The target is the HPr family phosphocarrier protein from Ureaplasma.

Target sequence: MVRRKYIIKAKVEDFIKCISSLVNQTCDFSSSIKVHANNMKADGKSIINIMALGIVENTAVEFVANGDDEHEAIQRIHEILERYEVI

Starting nanobody, numbered sequentially rather than by an antibody scheme: QVQLVESGGGSAQPGGSLRLSCAVSGSGIFPLLMGWFRQAPGKQRELVARILILRGLPNYADSVKGRFTISRDNGWNTVYLQSNSLKPEDSAVYYCNVDVLNLRTLDINEYWGQGTQVTVSS

Predicted structure:
């Protein structure tokens, strides 16, 4: 199990642009992906689940990967968040 | 096919009120983020208000905080902008803006309304 925390620096309209790409790539991993924010948990492979967390600018988020490819999944998540400049 | 229907707008006196609405429709869609931008002549388009549909969480430009209220209907496909204590500087074309999830393709697409004029006389 690998986890990594971030503070979202992007406005919600920019973060939304990231989510489709994020989910599209997390679905390629066998690991379970969880997203924690605002005292709630979401399936990191579900756009609607992630959007229901209410992530906005300055929200603390945690990604948790658990499975055979957990390190690769966490690294890929980090790269996507950097590419979209939401961290 | 996504369709936006804008309504409301028109003229008001300073201190008056107007209510704008924007409805999104289409088969197999889920609205994620809905709101308004506005543009006055010679000025850049600016955010007025947005609401995150799943949480009902609004966000406002500083210039309208305390005067404007954005809300969603029970069906989550229509939003309203209640614009109170109107000022001449609120005069602009107001554009509905939405981000919509396509439930079949999982794409998120942005749509803009045609705009509605709001005029506050001095």
């Amino acid at each position: 199990m690998v986890r990594r925390k971030y503070i979202i620096k992007a406005k919600v309209e920019d973060f939304i642009k990231c989510i489709s790409s994020l989910v599209n790539q997390t679905c390629d991993f066998s690991s379970s992906i969880k997203v924690h924010a605002n005292n709630m948990k979401a399936d990191g492979k579900s756009i609607i689940n992630i959007m229901a967390l209410g992530i906005v600018e300055n929200t603390a988020v945690e990604f948790v990967a658990n499975g055979d490819d957990e390190h690769e999944a966490i690294q890929r998540i980090h790269e996507i968040l950097e590419r979209y400049e939401v961290i | 096919q996504v369709q936006l229907v804008e309504s409301g707008g028109g003229s008001a006196q300073p201190g008056g009120s107007l209510r704008l609405s924007c409805a999104v429709s289409g088969s197999g869609i889920f609205p994620l983020l809905m709101g308004w931008f506005r543009q006055a002549p010679g000025k850049q388009r600016e955010l007025v208000a947005r609401i995150l549909i799943l949480r009902g969480l609004p966000n406002y430009a500083d210039s309208v905080k305390g005067r404007f209220t954005i809300s969603r209907d029970n069906g989550w496909n229509t939003v309203y902008l209640q614009s109170n204590s109107l000022k001449p500087e609120d005069s602009a074309v107001y554009y509905c803006n939405v981000d919509v999830l396509n439930l079949r393709t999982l794409d998120i697409n942005e749509y803009w309304g045609q705009g509605t004029q709001v005029t506050v006389s001095s």

Every structure and binding outcome here comes from computation rather than experiment.

Is Leu54Tyr tolerated without loss of affinity? No, affinity is predicted to drop, and the starting nanobody remains the running best. Leu54, in the binder's CDR2, rests against the target's helical Met51 and Ala52. With tyrosine there, no reliable binding pose emerges, which suggests that a rigid ring with a polar tip fits this nonpolar patch poorly.

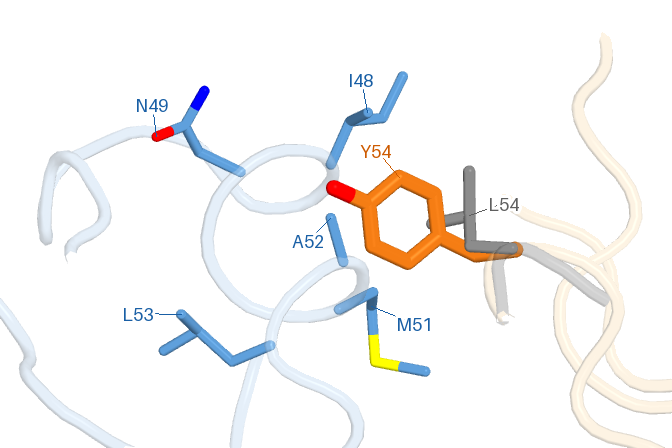
Leu54Tyr laid onto the earlier design's pose near target Ile48, Met51 and Ala52, with the old side chain gray, the new one orange and the target's residues blue. Each close-up shows one of several predicted models, with close polar atoms joined by dashes; the text goes by what most predictions agree on, which may be fewer bonds.

If we swap in Leu57Phe, does the binder hold onto the target any differently? Yes, its modelled hold weakens. Leu57 of CDR2 only grazes the target's loop residues Gly54 and Val56. A larger side chain could in principle close that gap, but phenylalanine leaves the placement of the binder uncertain. Such light contacts don't explain the loss.

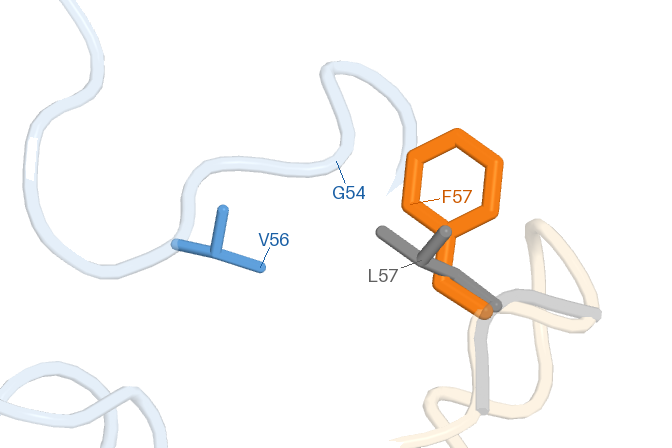
Leu57Phe beside target Gly54 and Val56.

Does the Arg55Trp variant outperform the running best at binding? No, it is predicted to underperform. Arg55, also in CDR2, lies against the target's Ala52 and hydrogen-bonds to the backbone of target Leu53. The tryptophan variant has no dependable pose. Its stiff ring probably cannot reproduce the reach and bonding geometry of arginine.

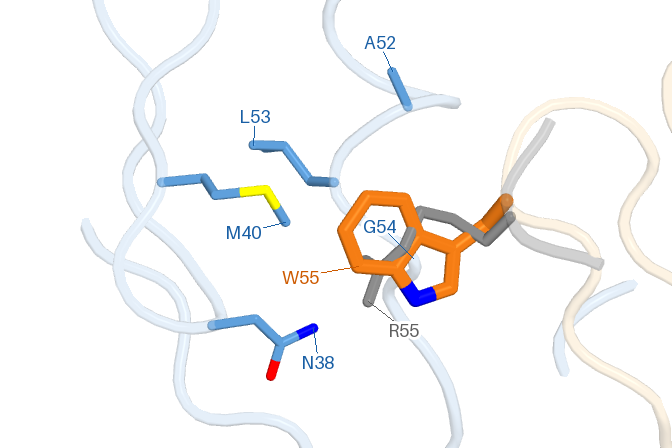
Arg55Trp with target Ala52, Leu53 and Gly54.

Assuming the Ile108Met variant were built, would it beat the running best at binding the target? Probably not; it is expected to fall short. In CDR3, Ile108 meets the target's helical Ile16 and Ile47. Methionine is hydrophobic too, yet the model cannot place this variant with confidence. A long, flexible chain may be a poor replacement for a compact, branched one.

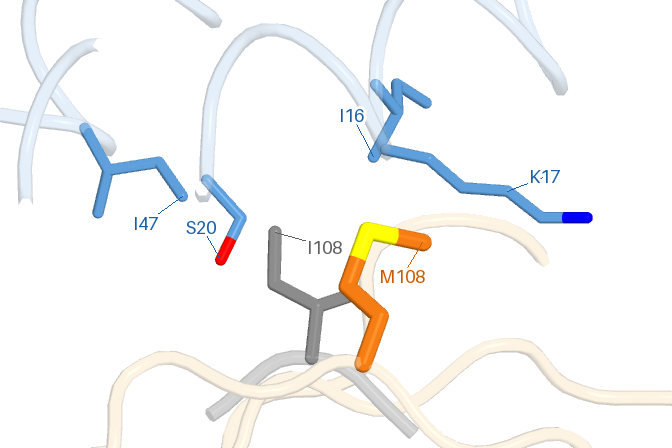
Ile108Met near target Ile16, Ser20 and Ile47.

Can the binder take Leu106Phe without losing affinity? No, the prediction is for weaker binding. Leu106 sits in CDR3 at the edge of the interface, just brushing the target's Ser20 and Ile47. With phenylalanine, the arrangement of the complex becomes unclear, so extra hydrophobic bulk appears unhelpful at this rim.

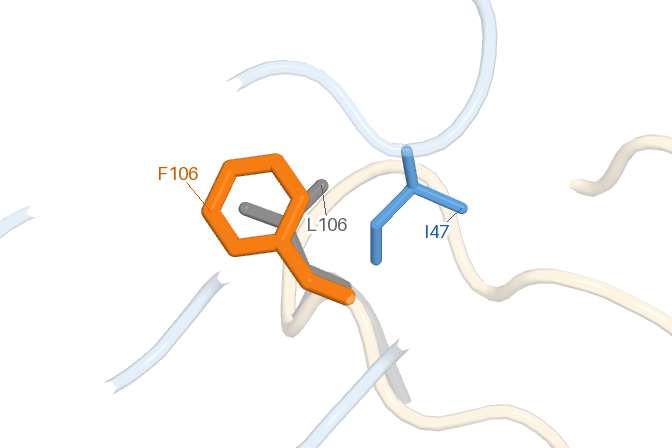
Leu106Phe laid onto the earlier design's pose beside target Ile47.

Does swapping in Leu33His change the binder's grip? Yes, the computed grip loosens. Leu33 of CDR1 covers Val12, Glu13 and Ile16 along a target helix. Histidine might seem a reasonable partner for the glutamate, but it yields no trustworthy pose. The hydrophobic valine and isoleucine probably matter more here, and a polar ring would suit them less well.

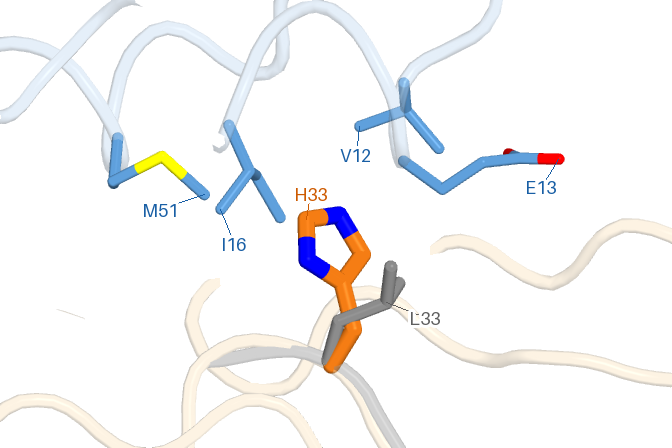
Leu33His laid onto the earlier design's pose, with target Val12, Glu13 and Ile16.

Does Leu106Gln bind better than the running best? Yes, it is predicted to, and it becomes the new running best. Like the leucine, glutamine makes only glancing contact with target Ser20 and Ile47. Elsewhere, the binder's Leu32 picks up contact with target Ile16 while its Leu33 lets go. A polar side chain may be more comfortable at this edge, though the contacts offer no clear cause.

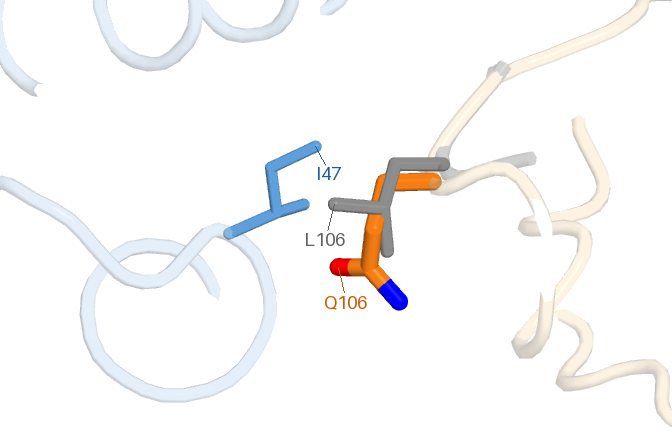
Leu106Gln beside target Ile47.

If Ile108Leu were built on that design, would it be the stronger binder? Probably not; it is expected to be weaker. Ile108 now nestles against target Ile16, Ser20 and Ile47. Leucine has the same atoms with the branch moved one carbon outward, and even that leaves the pose unresolved. Together with the methionine result, this suggests that isoleucine's shape matters as well as its hydrophobicity.

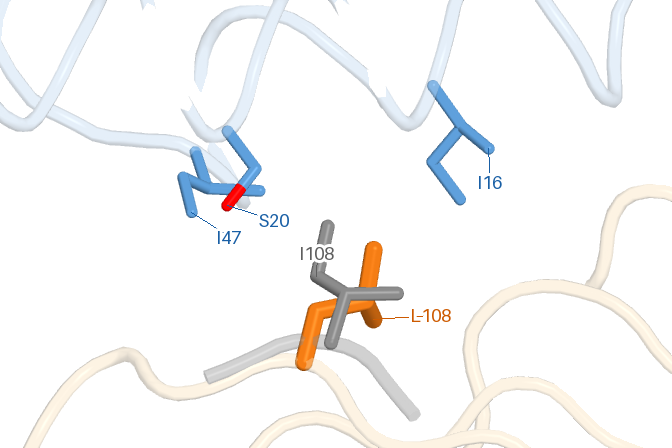
Ile108Leu among target Ile16, Ser20 and Ile47.

Is Asp107Glu tolerated with affinity intact? Yes, and predicted affinity even improves, so it joins Leu106Gln in the running best. Asp107 in CDR3 has no lasting contact with the target. Glutamate keeps the charge and adds one carbon, enough to skim target Ser20. The added reach may help, but so faint a contact is at most a partial explanation.

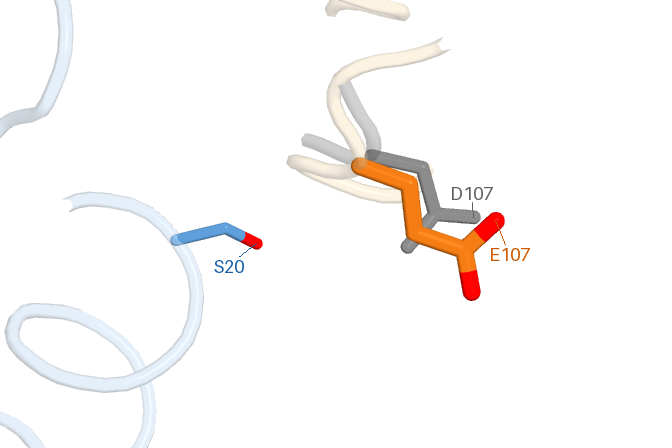
Asp107Glu near target Ser20.

With Phe30Arg swapped in, does the binder hold on any differently? Not really; the modelled hold is about the same, and Phe30 stays. This CDR1 residue leans on the target's Ile48, and arginine does likewise. The hydrocarbon stretch of its side chain can presumably stand in for the ring, so this contact seems not to require an aromatic residue.

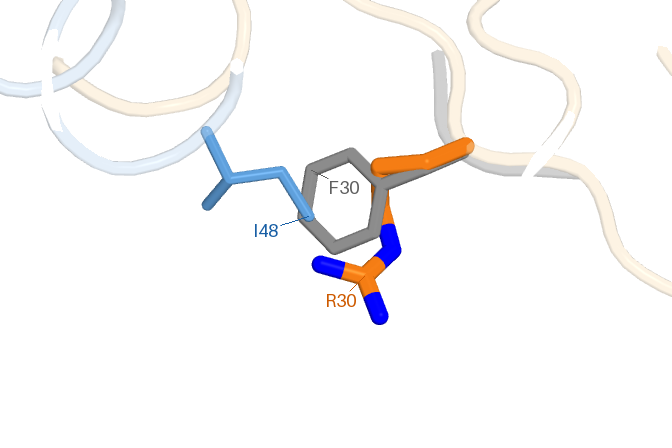
Phe30Arg against target Ile48.

Does the Leu54His variant outdo the running best? No, its predicted binding is far worse. The binder's Leu54 by now touches target Ile48 as well as Met51 and Ala52, an entirely nonpolar set of neighbors. Histidine, like tyrosine earlier, gives no convincing pose. Both results point to a patch that prefers an aliphatic side chain to a ring carrying polar atoms.

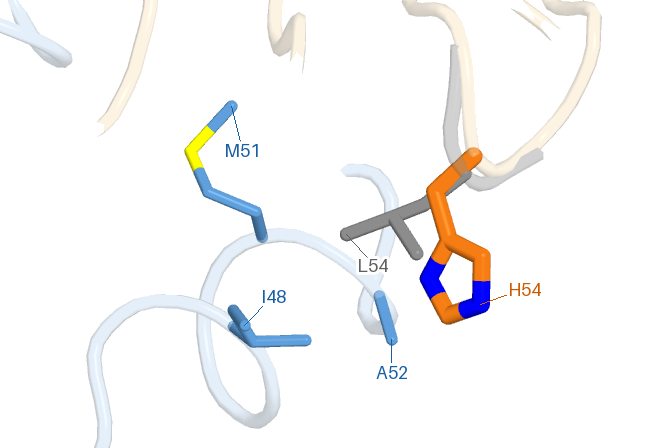
Leu54His with target Ile48, Met51 and Ala52.

Were Leu33Ile built, would it beat the running best? Probably not; the two are expected to be about even, and Leu33 is retained. Leucine here contacts target Val12 and Glu13. Isoleucine keeps Val12 and trades Glu13 for Ile16 and Met51, while the binder's Leu52 also reaches Val12. Given the histidine result, this position seems to need aliphatic character but to allow some freedom of shape.

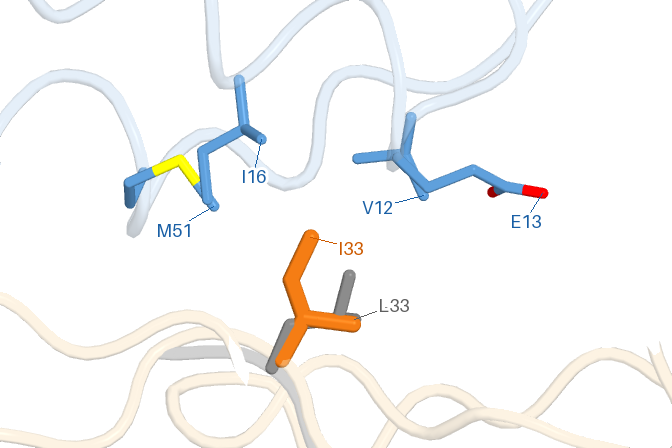
Leu33Ile among target Val12, Glu13, Ile16 and Met51.

Does affinity survive Leu52Tyr? No, it is predicted to fall sharply. Leu52 of CDR2 sits against the target's loop residue Gly54, and with tyrosine the model finds no pose it can trust. Glycine has no side chain, so the leucine lies close to the target's backbone, where a large ring may simply lack room.

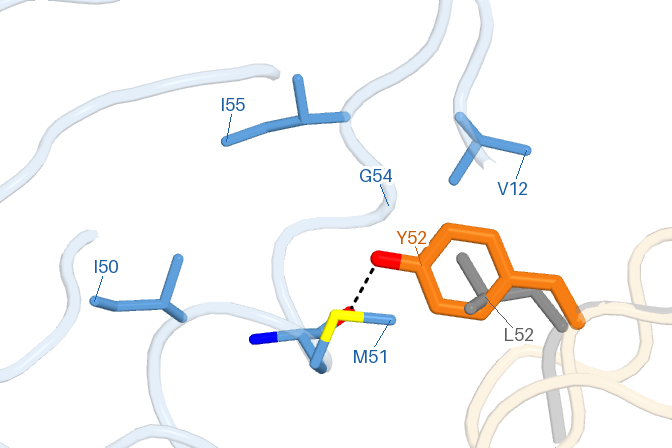
Leu52Tyr near target Val12, Met51 and Gly54.

If we swap in Asp99Leu, does the binder's hold change? Yes, it holds on better in the model, and the substitution is carried forward. Asp99 in CDR3 presses a charge against the target's hydrophobic Ile16. Leucine contacts both Ile16 and Glu13. Meanwhile, the binder's Leu33 takes Ile16 back from Leu32, and its Glu110 forms a salt bridge with target Lys17. The gain plausibly comes from covering Ile16 with a nonpolar group and removing a negative charge near Glu13, perhaps helped by the new salt bridge.

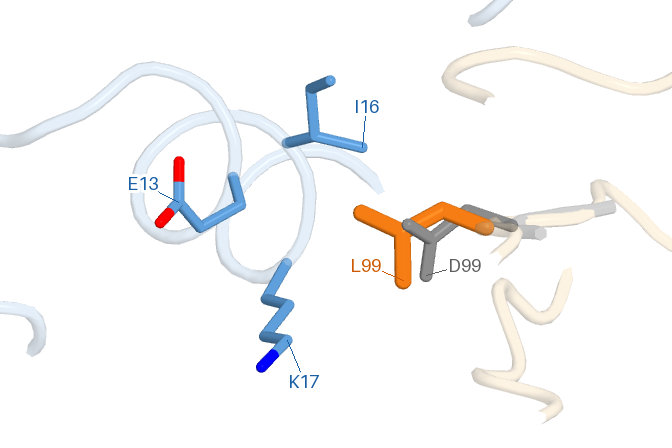
Asp99Leu with target Glu13, Ile16 and Lys17.

Does the Gln106Gly variant outperform the running best? No, it is computed to bind less well, so Gln106 stays. Glutamine only skirts target Ser20 and Ile47, whereas glycine makes a backbone hydrogen bond to Ser20. The new bond evidently isn't enough, perhaps because glycine makes the loop more flexible. With leucine and phenylalanine also behind glutamine, a polar side chain looks preferable to either a greasy one or none.

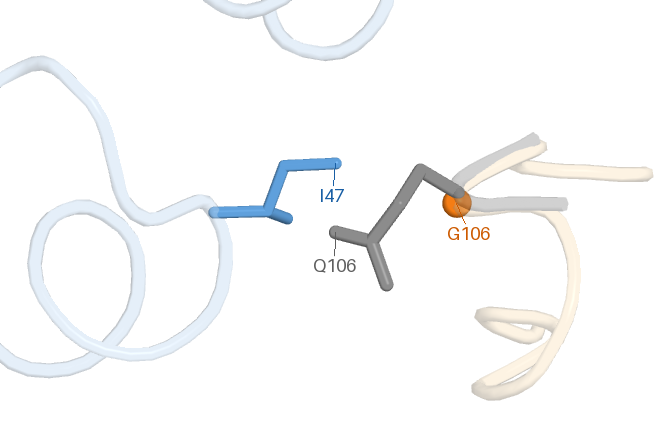
Gln106Gly beside target Ile47.

Assuming Arg50His were built, would it beat the running best at binding? Most likely, according to the prediction, and it becomes the new running best. Arg50 of CDR2 touches target Val12 and forms a salt bridge with Glu13. Histidine keeps the Val12 contact and gives up the bridge. The contacts alone don't account for the gain, though a shorter, mostly neutral side chain may fit better beside the valine. A salt bridge in a model is not always worth keeping.

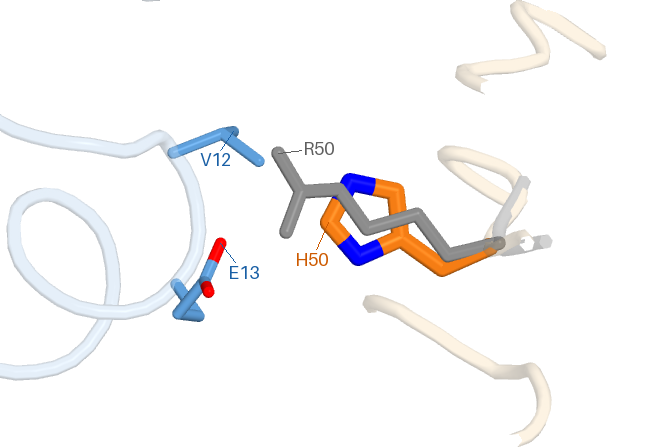
Arg50His near target Val12 and Glu13.

Is Arg55Lys tolerated without loss of affinity? No, predicted affinity declines, and Arg55 is kept. Lysine preserves the positive charge and the contact with target Ala52, but the hydrogen bond to the backbone of target Leu53 disappears. Since tryptophan also fares worse, arginine's particular length and hydrogen-bonding head seem to count for more than charge or bulk alone.

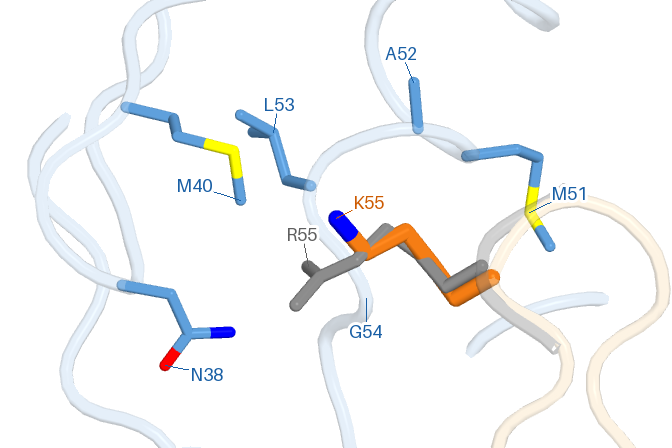
Arg55Lys with target Ala52, Leu53 and Gly54.

The best design overall is Arg50His/Asp99Leu/Leu106Gln/Asp107Glu. It has a confidently modelled interface and is predicted to bind far better than the starting nanobody.

Its sequence: QVQLVESGGGSAQPGGSLRLSCAVSGSGIFPLLMGWFRQAPGKQRELVAHILILRGLPNYADSVKGRFTISRDNGWNTVYLQSNSLKPEDSAVYYCNVLVLNLRTQEINEYWGQGTQVTVSS

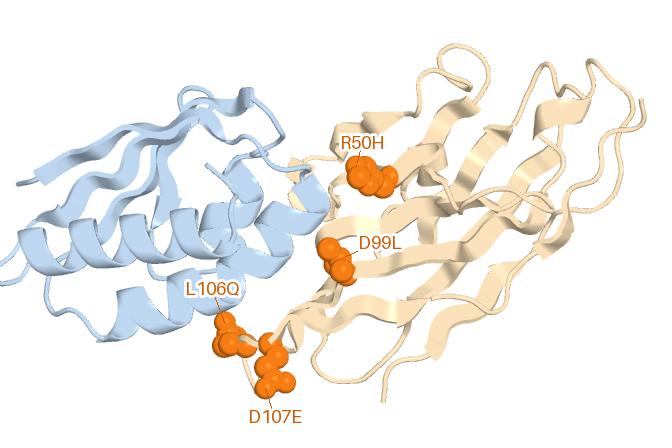
The whole final complex, with the target pale blue, the binder pale orange and the side chains that differ from the start as orange spheres.

The predictions favor a binder that covers this target's hydrophobic helical surface with compact aliphatic side chains. On one side, the binder's Leu33 and Leu99 lie over target Ile16 and Glu13, and its Ile108 meets Ile16 and Ser20. On the other, binder Leu54 covers target Ile48, Met51 and Ala52, while Leu52 reaches Val12 and Gly54. The binder's Leu32 on Met51 and Leu101 on Ile47 and Ile48 complete the surface, though neither is varied here. Shape appears critical at binder position 108, where only isoleucine does well. Position 33 accepts leucine or isoleucine, and position 30 takes phenylalanine or arginine against target Ile48.

Around that core, the predictions favor arginine at binder position 55 for its bond to the target's Leu53 backbone, histidine at 50 beside target Val12, and polar Gln106 and Glu107 at the rim. The binder's Glu110 adds a salt bridge to target Lys17. The choices to avoid, by these predictions, are aspartate at 99 against target Ile16, glycine at 106, lysine at 55, and the rings tried at binder positions 33, 52, 54, 55, 57 and 106.